The target is a bacterial CarD family transcriptional regulator.

Target sequence: MQARSEIQFKVGDKAVYPAQGVAEVVNIEEKDIAGNRQRFYVLRILDTDRKIMVPVSNASAVGLRQVISEQEIREIFDILRERTIAFDNQTWNRRYRGFMDKIKTGSIYDVAEVLRDLYRLKTDKQLSFGERRMLDTARTLIVKEIAIARDQTEEQVKTEIEAIFMAN

Starting binder: DEDVEVFFLFVYLFRALRNGDPDEEIMEELFERLRELLEEMKREEPDEWVRLLMEMFEDVKRMFEEWKRRREEQQ

Computed backbone of the complex, before any changes:
């Protein structure tokens, strides 16, 4: 799977802005700044209805990202459906550090792998408190991402994900 | 949900410091927000999970200080 190296938005697209939440691109404007023409996204923060302007060239640097697409959601569900079995030979601390390493990559697909593996482990044994917390966190990260992208409630998405593992 | 906001912030901060050219003032604000969240979690439920999150906070904070030093050397 190819990571995105450049972010581009169109008017009407939703975006995620760090610490501000979901925003909508309401316009793209060009302005002269010091003799240079620069393009700006005009974003409306959905929670506060505030408008902010972000230079197109600086969007990635400020952490603006797209909500995931339907194709990316399908890929997440494909990962969750994989039935690769690994024997449980890791301590809680080792699993925790592996999870943190995956968080450091920023890849939702790596988070989906953690979620899948912990759900599968849960069917074989009772999870430790730390493992349960990792499961809950990984699930919530994925649920929130999908819920935003599909405009569904988190509960609807959580139910859909849980159904994958009950059909097993 | 405090766990989720904390993890969104960690993901952003690590990515920005590793592969980006973030705005320093924005970074300072996000670090302050993250610190506030972690301290509230510590007050409410000081457990091993929160302790490990604080370790990760120190890791990314060290990366931020190194990033600032490199930026100053380039100027």
């Amino acid at each position: 799977m190819q990571a995105r190296s450049e972010i581009q938005f169109k008017v009407g697209d939703k975006a995620v802005y760090p610490a501000q939440g979901v925003a909508e691109v309401v316009n793209i404007e060009e302005k002269d700044i010091a003799g240079n023409r620069q393009r700006f996204y005009v974003l409306r923060i959905l929670d506060t209805d505030r408008k902010i302007m972000v230079p197109v060239s600086n969007a990635s640097a400020v952490g603006l990202r797209q909500v995931i697409s339907e194709q990316e959601i399908r890929e997440i569900f494909d990962i969750l459906r994989e039935r690769t079995i690994a024997f449980d030979n890791q301590t809680w601390n080792r699993r925790y550090r592996g999870f943190m390493d995956k968080i450091k990559t920023g890849s939702i697909y790596d988070v989906a792998e953690v979620l899948r593996d912990l759900y599968r482990l849960k069917t074989d044994k009772q999870l430790s408190f730390g493992e349960r917390r990792m499961l809950d966190t990984a699930r919530t990260l994925i649920v929130k991402e999908i819920a935003i992208a599909r405009d569904q409630t988190e509960e609807q998405v959580k139910t859909e994900i849980e159904a994958i593992f009950m059909a097993n | 949900d405090e766990d989720v906001e904390v993890f969104f912030l960690f993901v952003y901060l690590f990515r920005a410091l590793r592969n980006g050219d973030p705005d320093e003032e924005i970074m300072e604000e996000l670090f302050e927000r993250l610190r506030e969240l972690l301290e509230e979690m510590k007050r409410e439920e000081p457990d091993e999970w929160v302790r490990l999150l604080m370790e990760m906070f120190e890791d990314v904070k060290r990366m931020f200080e190194e990033w600032k030093r490199r930026r100053e050397e380039q100027q």

All structures and binding effects here are computed, and none has been tested experimentally.

## Position 7

What happens with F to L at binder position 7, whose ring lies against target F99, M100, I103 and T137? Predicted affinity hardly moves, so the starting design remains the current lead. The variant cannot be placed reliably, leaving leucine's contacts unknown.

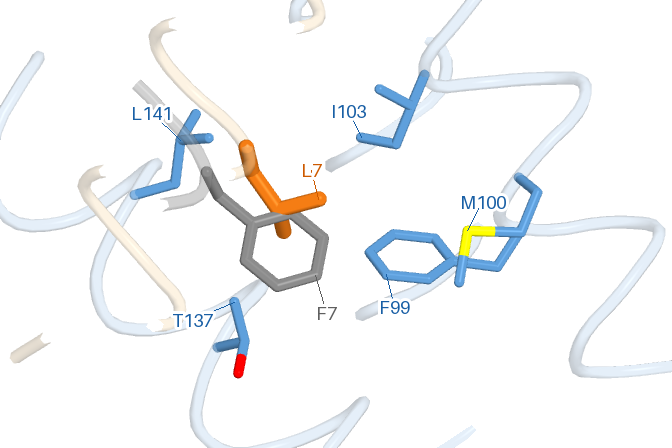
F to L at position 7, with the old side chain gray, the new orange, and target residues including F99, I103 and T137 blue. Each close-up shows one of several predicted models, with close polar atoms joined by dashes; the text follows the consensus of the predictions, so the two can differ.

## Positions 3 and 12

Binder D3 forms a salt bridge with target R133, while binder Y12 meets target P18, V62 and G63. What about D to P at position 3 and Y to R at position 12? Computed binding is about level, and neither is kept. Again, the binder's placement is too uncertain to interpret.

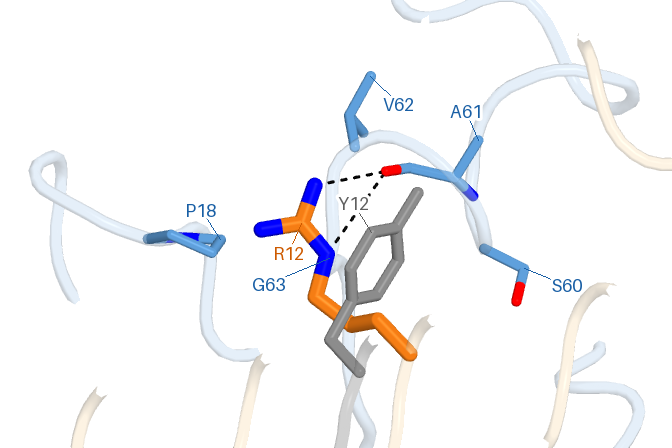
Y to R at position 12, beside target P18, V62 and G63.

## Positions 10 and 11

Binder F10 grazes target I103, and binder V11 rests against it. How do F to I at position 10 and V to F at position 11 fare? Predicted affinity rises sharply, making this the current lead.

The binder shifts. Its I10 has no lasting contact, but its F11 reaches target G106, S107, I108, V111 and L141. Filling this largely nonpolar patch probably helps, though neither mutation is tested alone.

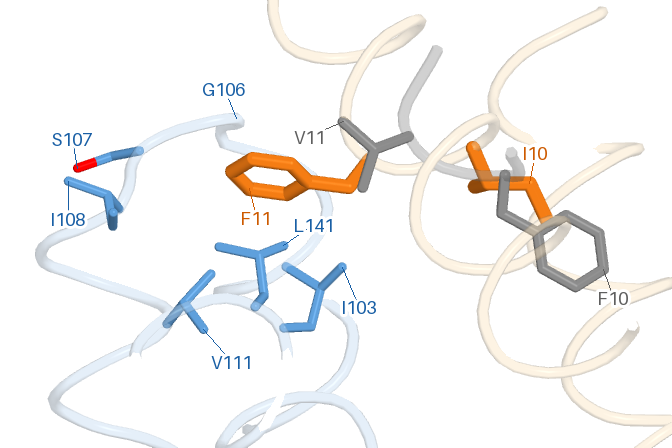
V to F at position 11 and F to I at position 10, near target I103, V111 and L141.

## Positions 11 and 49

Binder F11 covers that patch, and binder W49 touches target R133, M134 and T137. What follows from F to L at position 11 and W to F at position 49? Computed binding goes up, and both carry forward.

L11 contacts target I103, G106, V111 and L141, while F49 keeps tryptophan's partners and adds target G130. The smaller hydrophobic side chains may seat the helices better, but their contributions cannot be separated.

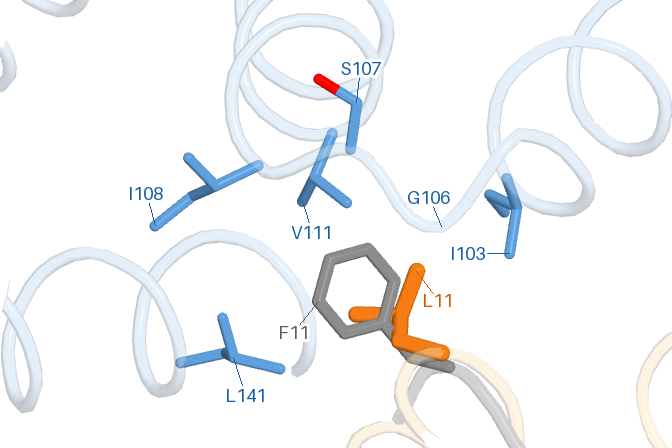
F to L at position 11, among target I103, G106, V111 and L141.

## Positions 14 and 56

Binder F14 leans on target K104, and binder M56 on target M100, I103 and K104. How does this surface take F to E at position 14 and M to E at position 56? The predicted loss is large, and both are discarded.

No dependable bound structure emerges. Despite the lysine's positive charge, this region may need nonpolar cover, since burying carboxylates strips away their water.

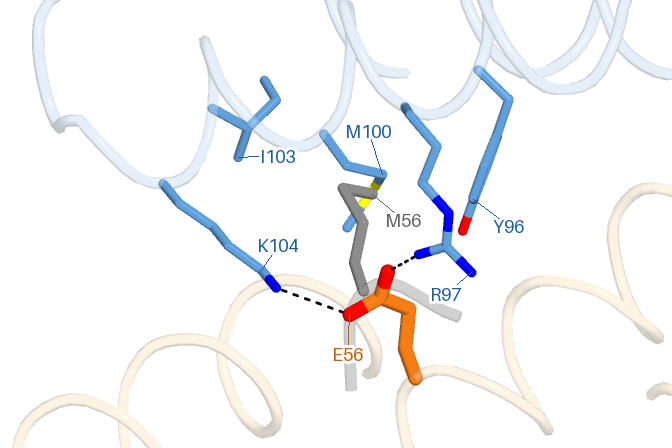
M to E at position 56, facing target M100, I103 and K104.

## Positions 15 and 49

Binder R15 brushes target G106, while binder F49 sits against target G130, R133, M134 and T137. What do R to Y at position 15 and F to Y at position 49 do? The variant is predicted to bind far more weakly and is dropped.

Y15 lies against target G106, but Y49 loses target G130 and T137. Its hydroxyl may suit this snug site poorly, although position 15 could also be responsible.

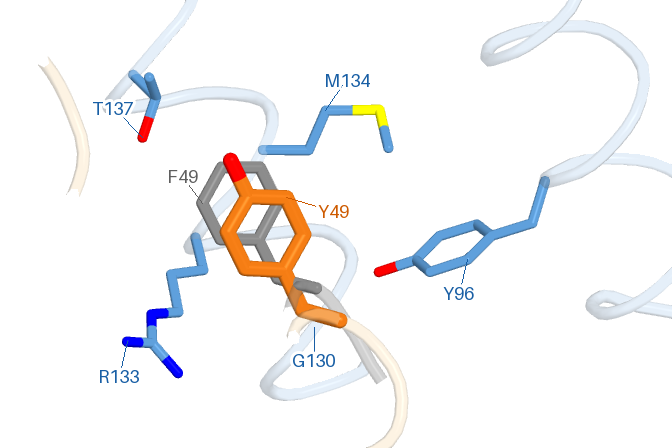
F to Y at position 49, near target G130, R133, M134 and T137.

## Positions 4 and 55

Binder V4 touches target T140, and binder E55 pairs with target R97 while contacting M100. Where do V to T at position 4 and E to I at position 55 take us? Predicted affinity falls, so the current lead stands.

The contacts with target T140 and M100 survive, but the salt bridge disappears. That loss, or threonine's added polarity, may be the cost.

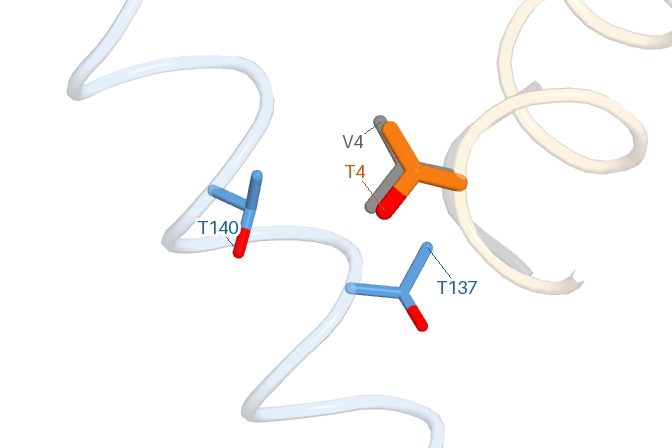
V to T at position 4, beside target T137 and T140.

## Positions 9 and 48

Binder L9 skims target P18, while binder E48 contacts target W92 and G130 and hydrogen-bonds to S128. What would you expect from L to S at position 9 and E to Q at position 48? Computed binding goes down steeply, and neither stays.

S9 has no persistent partner, and Q48 keeps the hydrogen bond but loses target G130. These modest changes do not explain so large a drop, though serine might destabilize the helix.

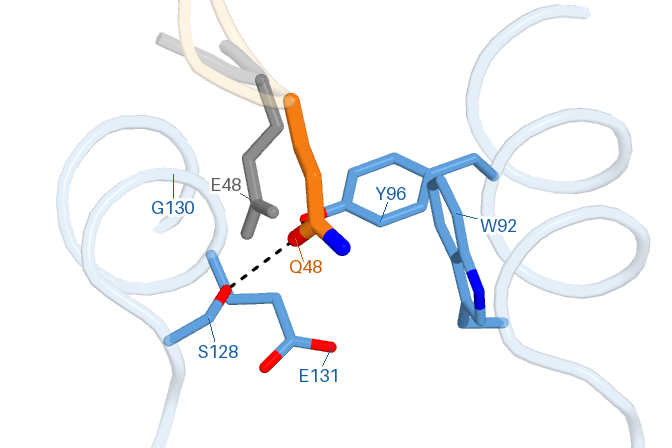
E to Q at position 48, with target W92, S128 and G130.

## Position 26

On the binder's second helix, I26 meets target V62. Does I to F at position 26 matter? It is predicted to strengthen binding and joins the current lead.

F26 retains target V62 and adds P18. This mutation stands alone, so it earns the credit, probably because the broad ring spans both nonpolar residues.

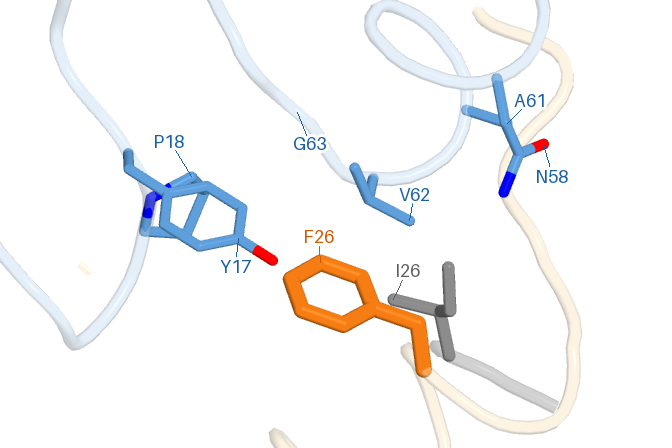
I to F at position 26, near target Y17, P18 and V62.

## Positions 7 and 56

Binder F7 now touches target I103, V111, T137, A138 and L141, and binder M56 still meets target M100, I103 and K104. What comes of F to L at position 7 with M to L at position 56? The result is a predicted gain, and both are kept.

L7 retains target I103, T137 and L141, L56 keeps methionine's partners, and binder E55 gains a hydrogen bond to target Y96. Leucine's lower flexibility may help at position 56. However, the earlier neutral result for L7 comes from a different background, so the credit remains unassigned.

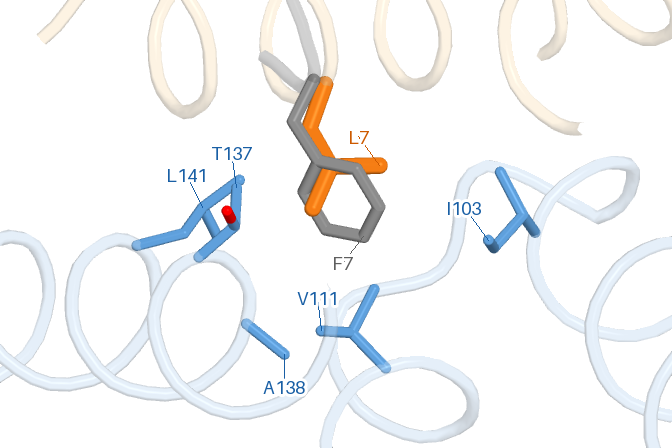
F to L at position 7, against target I103, T137 and L141.

## Positions 21 and 49

Binder loop residue D21 just reaches target A61, and binder F49 still contacts target G130, R133, M134 and T137. How about D to Y at position 21 and F to Y at position 49? Predicted affinity falls sharply, and the current lead is unchanged.

Both tyrosines keep the old contacts, but binder L11 loses target L141, and binder R15 loses its hydrogen bond to target G106. Two large predicted losses now share Y49, casting suspicion on its hydroxyl without isolating it.

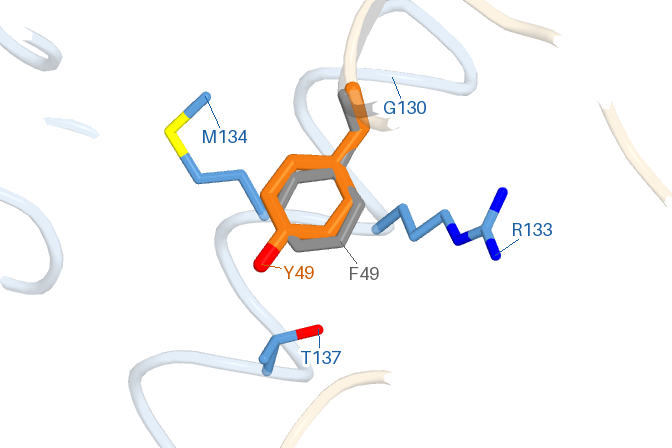
F to Y at position 49, amid target G130, R133, M134 and T137.

## Positions 11 and 51

Binder L11 nestles against target I103, G106, V111 and L141, whereas binder R51 grazes target Y96. What is the effect of L to Y at position 11 and R to Y at position 51? The pair is predicted to weaken binding greatly and is set aside.

Y11 hydrogen-bonds to the target backbone at G106 and I108 but leaves I103 and V111, while binder Y51 finds no stable contact. The new polar bonds may not repay the lost hydrophobic packing.

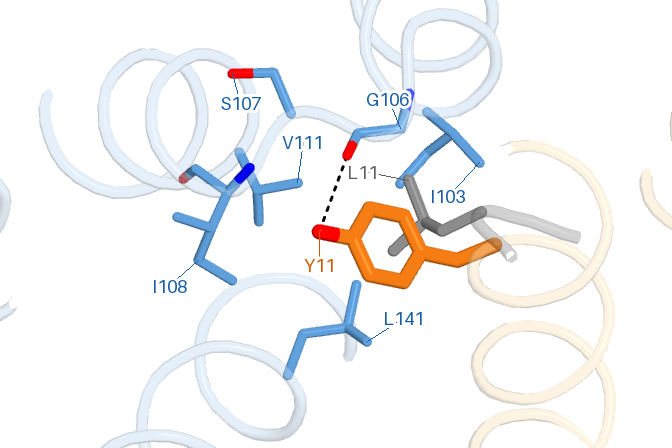
L to Y at position 11, with target I103, G106, I108 and V111.

## Positions 51 and 55

Binder R51 only brushes target Y96, while binder E55 hydrogen-bonds to it and touches target M100. What happens with R to N at position 51 and E to K at position 55? Computed binding is essentially unchanged, and neither is adopted.

N51 stays marginal, and K55 keeps only target M100. The hydrogen bond therefore seems dispensable.

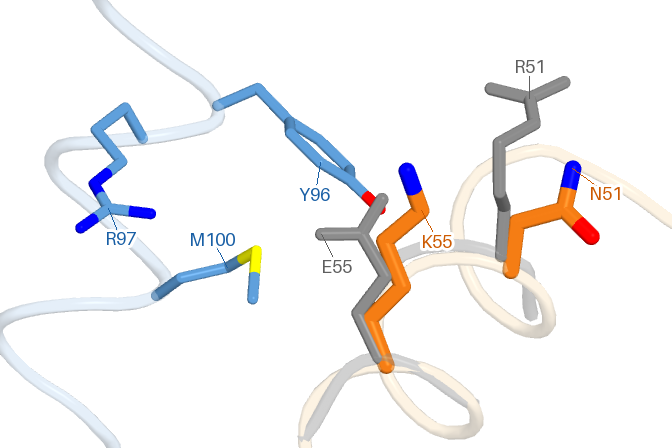
E to K at position 55 and R to N at position 51, near target Y96, R97 and M100.

## Positions 21 and 22

Binder D21 and P22 both skim target A61. How does their loop respond to D to N at position 21 and P to I at position 22? Predicted affinity holds about steady, and the current lead remains.

Both still graze target A61, with N21 also brushing target S60. They are probably too peripheral for these mutations to matter.

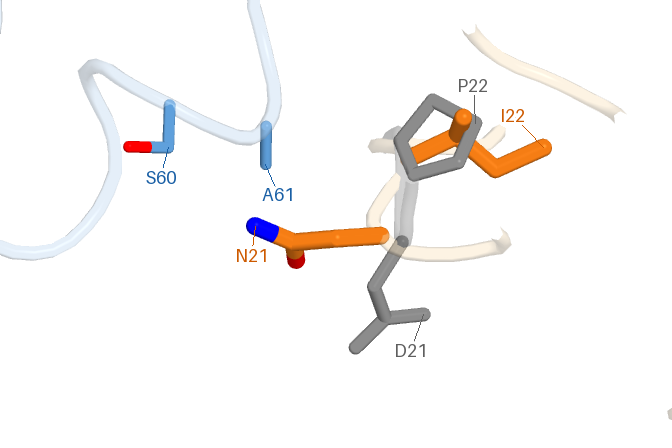
D to N at position 21 and P to I at position 22, beside target S60 and A61.

## Positions 3 and 57

Binder D3 forms its salt bridge with target R133 and touches T137, while binder F57 has no regular target partner. What do D to P at position 3 and F to Y at position 57 bring? The variant is predicted to bind about as tightly and is not retained.

P3 keeps only target T137, and Y57 remains unengaged. This salt bridge appears to contribute little, perhaps because binder D47 also engages target R133.

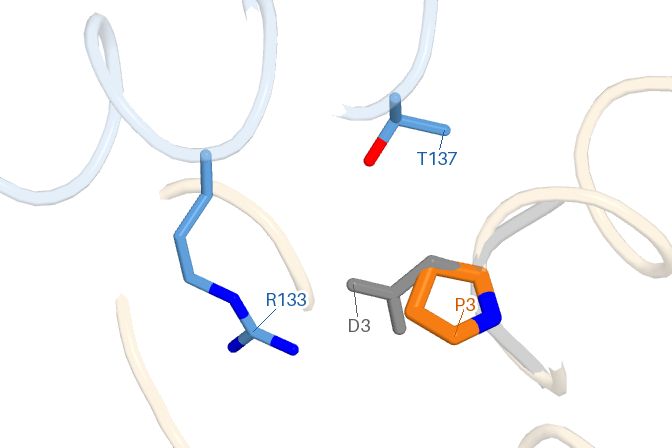
D to P at position 3, next to target R133 and T137.

## What the predictions favor

The best design carries L7, I10, L11, F26, F49 and L56. It has a confidently modeled interface and is predicted to bind far more tightly than the start.

Final binder: DEDVEVLFLILYLFRALRNGDPDEEFMEELFERLRELLEEMKREEPDEFVRLLMELFEDVKRMFEEWKRRREEQQ

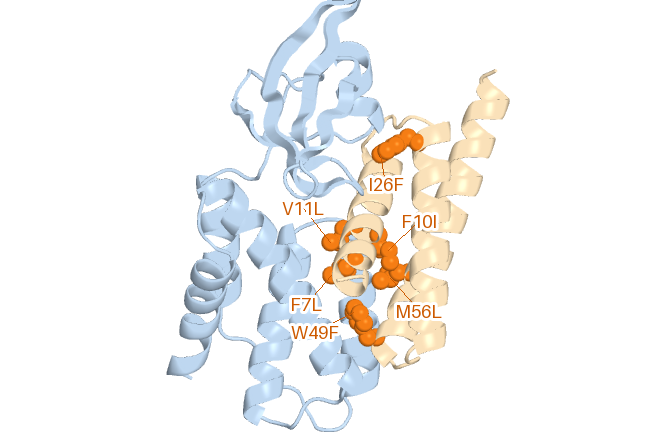
The final complex, with the target pale blue, the binder pale orange and the mutated side chains as orange spheres.

The predictions favor well-fitted hydrophobic side chains: leucines at binder positions 7 and 11 against target I103 and L141, phenylalanine at 26 across target P18 and V62, phenylalanine at 49 beside target M134, and leucine at 56 against target M100 and I103. Around these, binder R15, R18 and E48 supply hydrogen bonds, and binder D47 and D59 form salt bridges, though none is tested alone. The acids at positions 3 and 55 appear replaceable.

With the caution that each comes from paired mutations, the predictions disfavor serine at 9 with glutamine at 48, threonine at 4 with isoleucine at 55, glutamates at 14 and 56, and tyrosine at 11 or 49.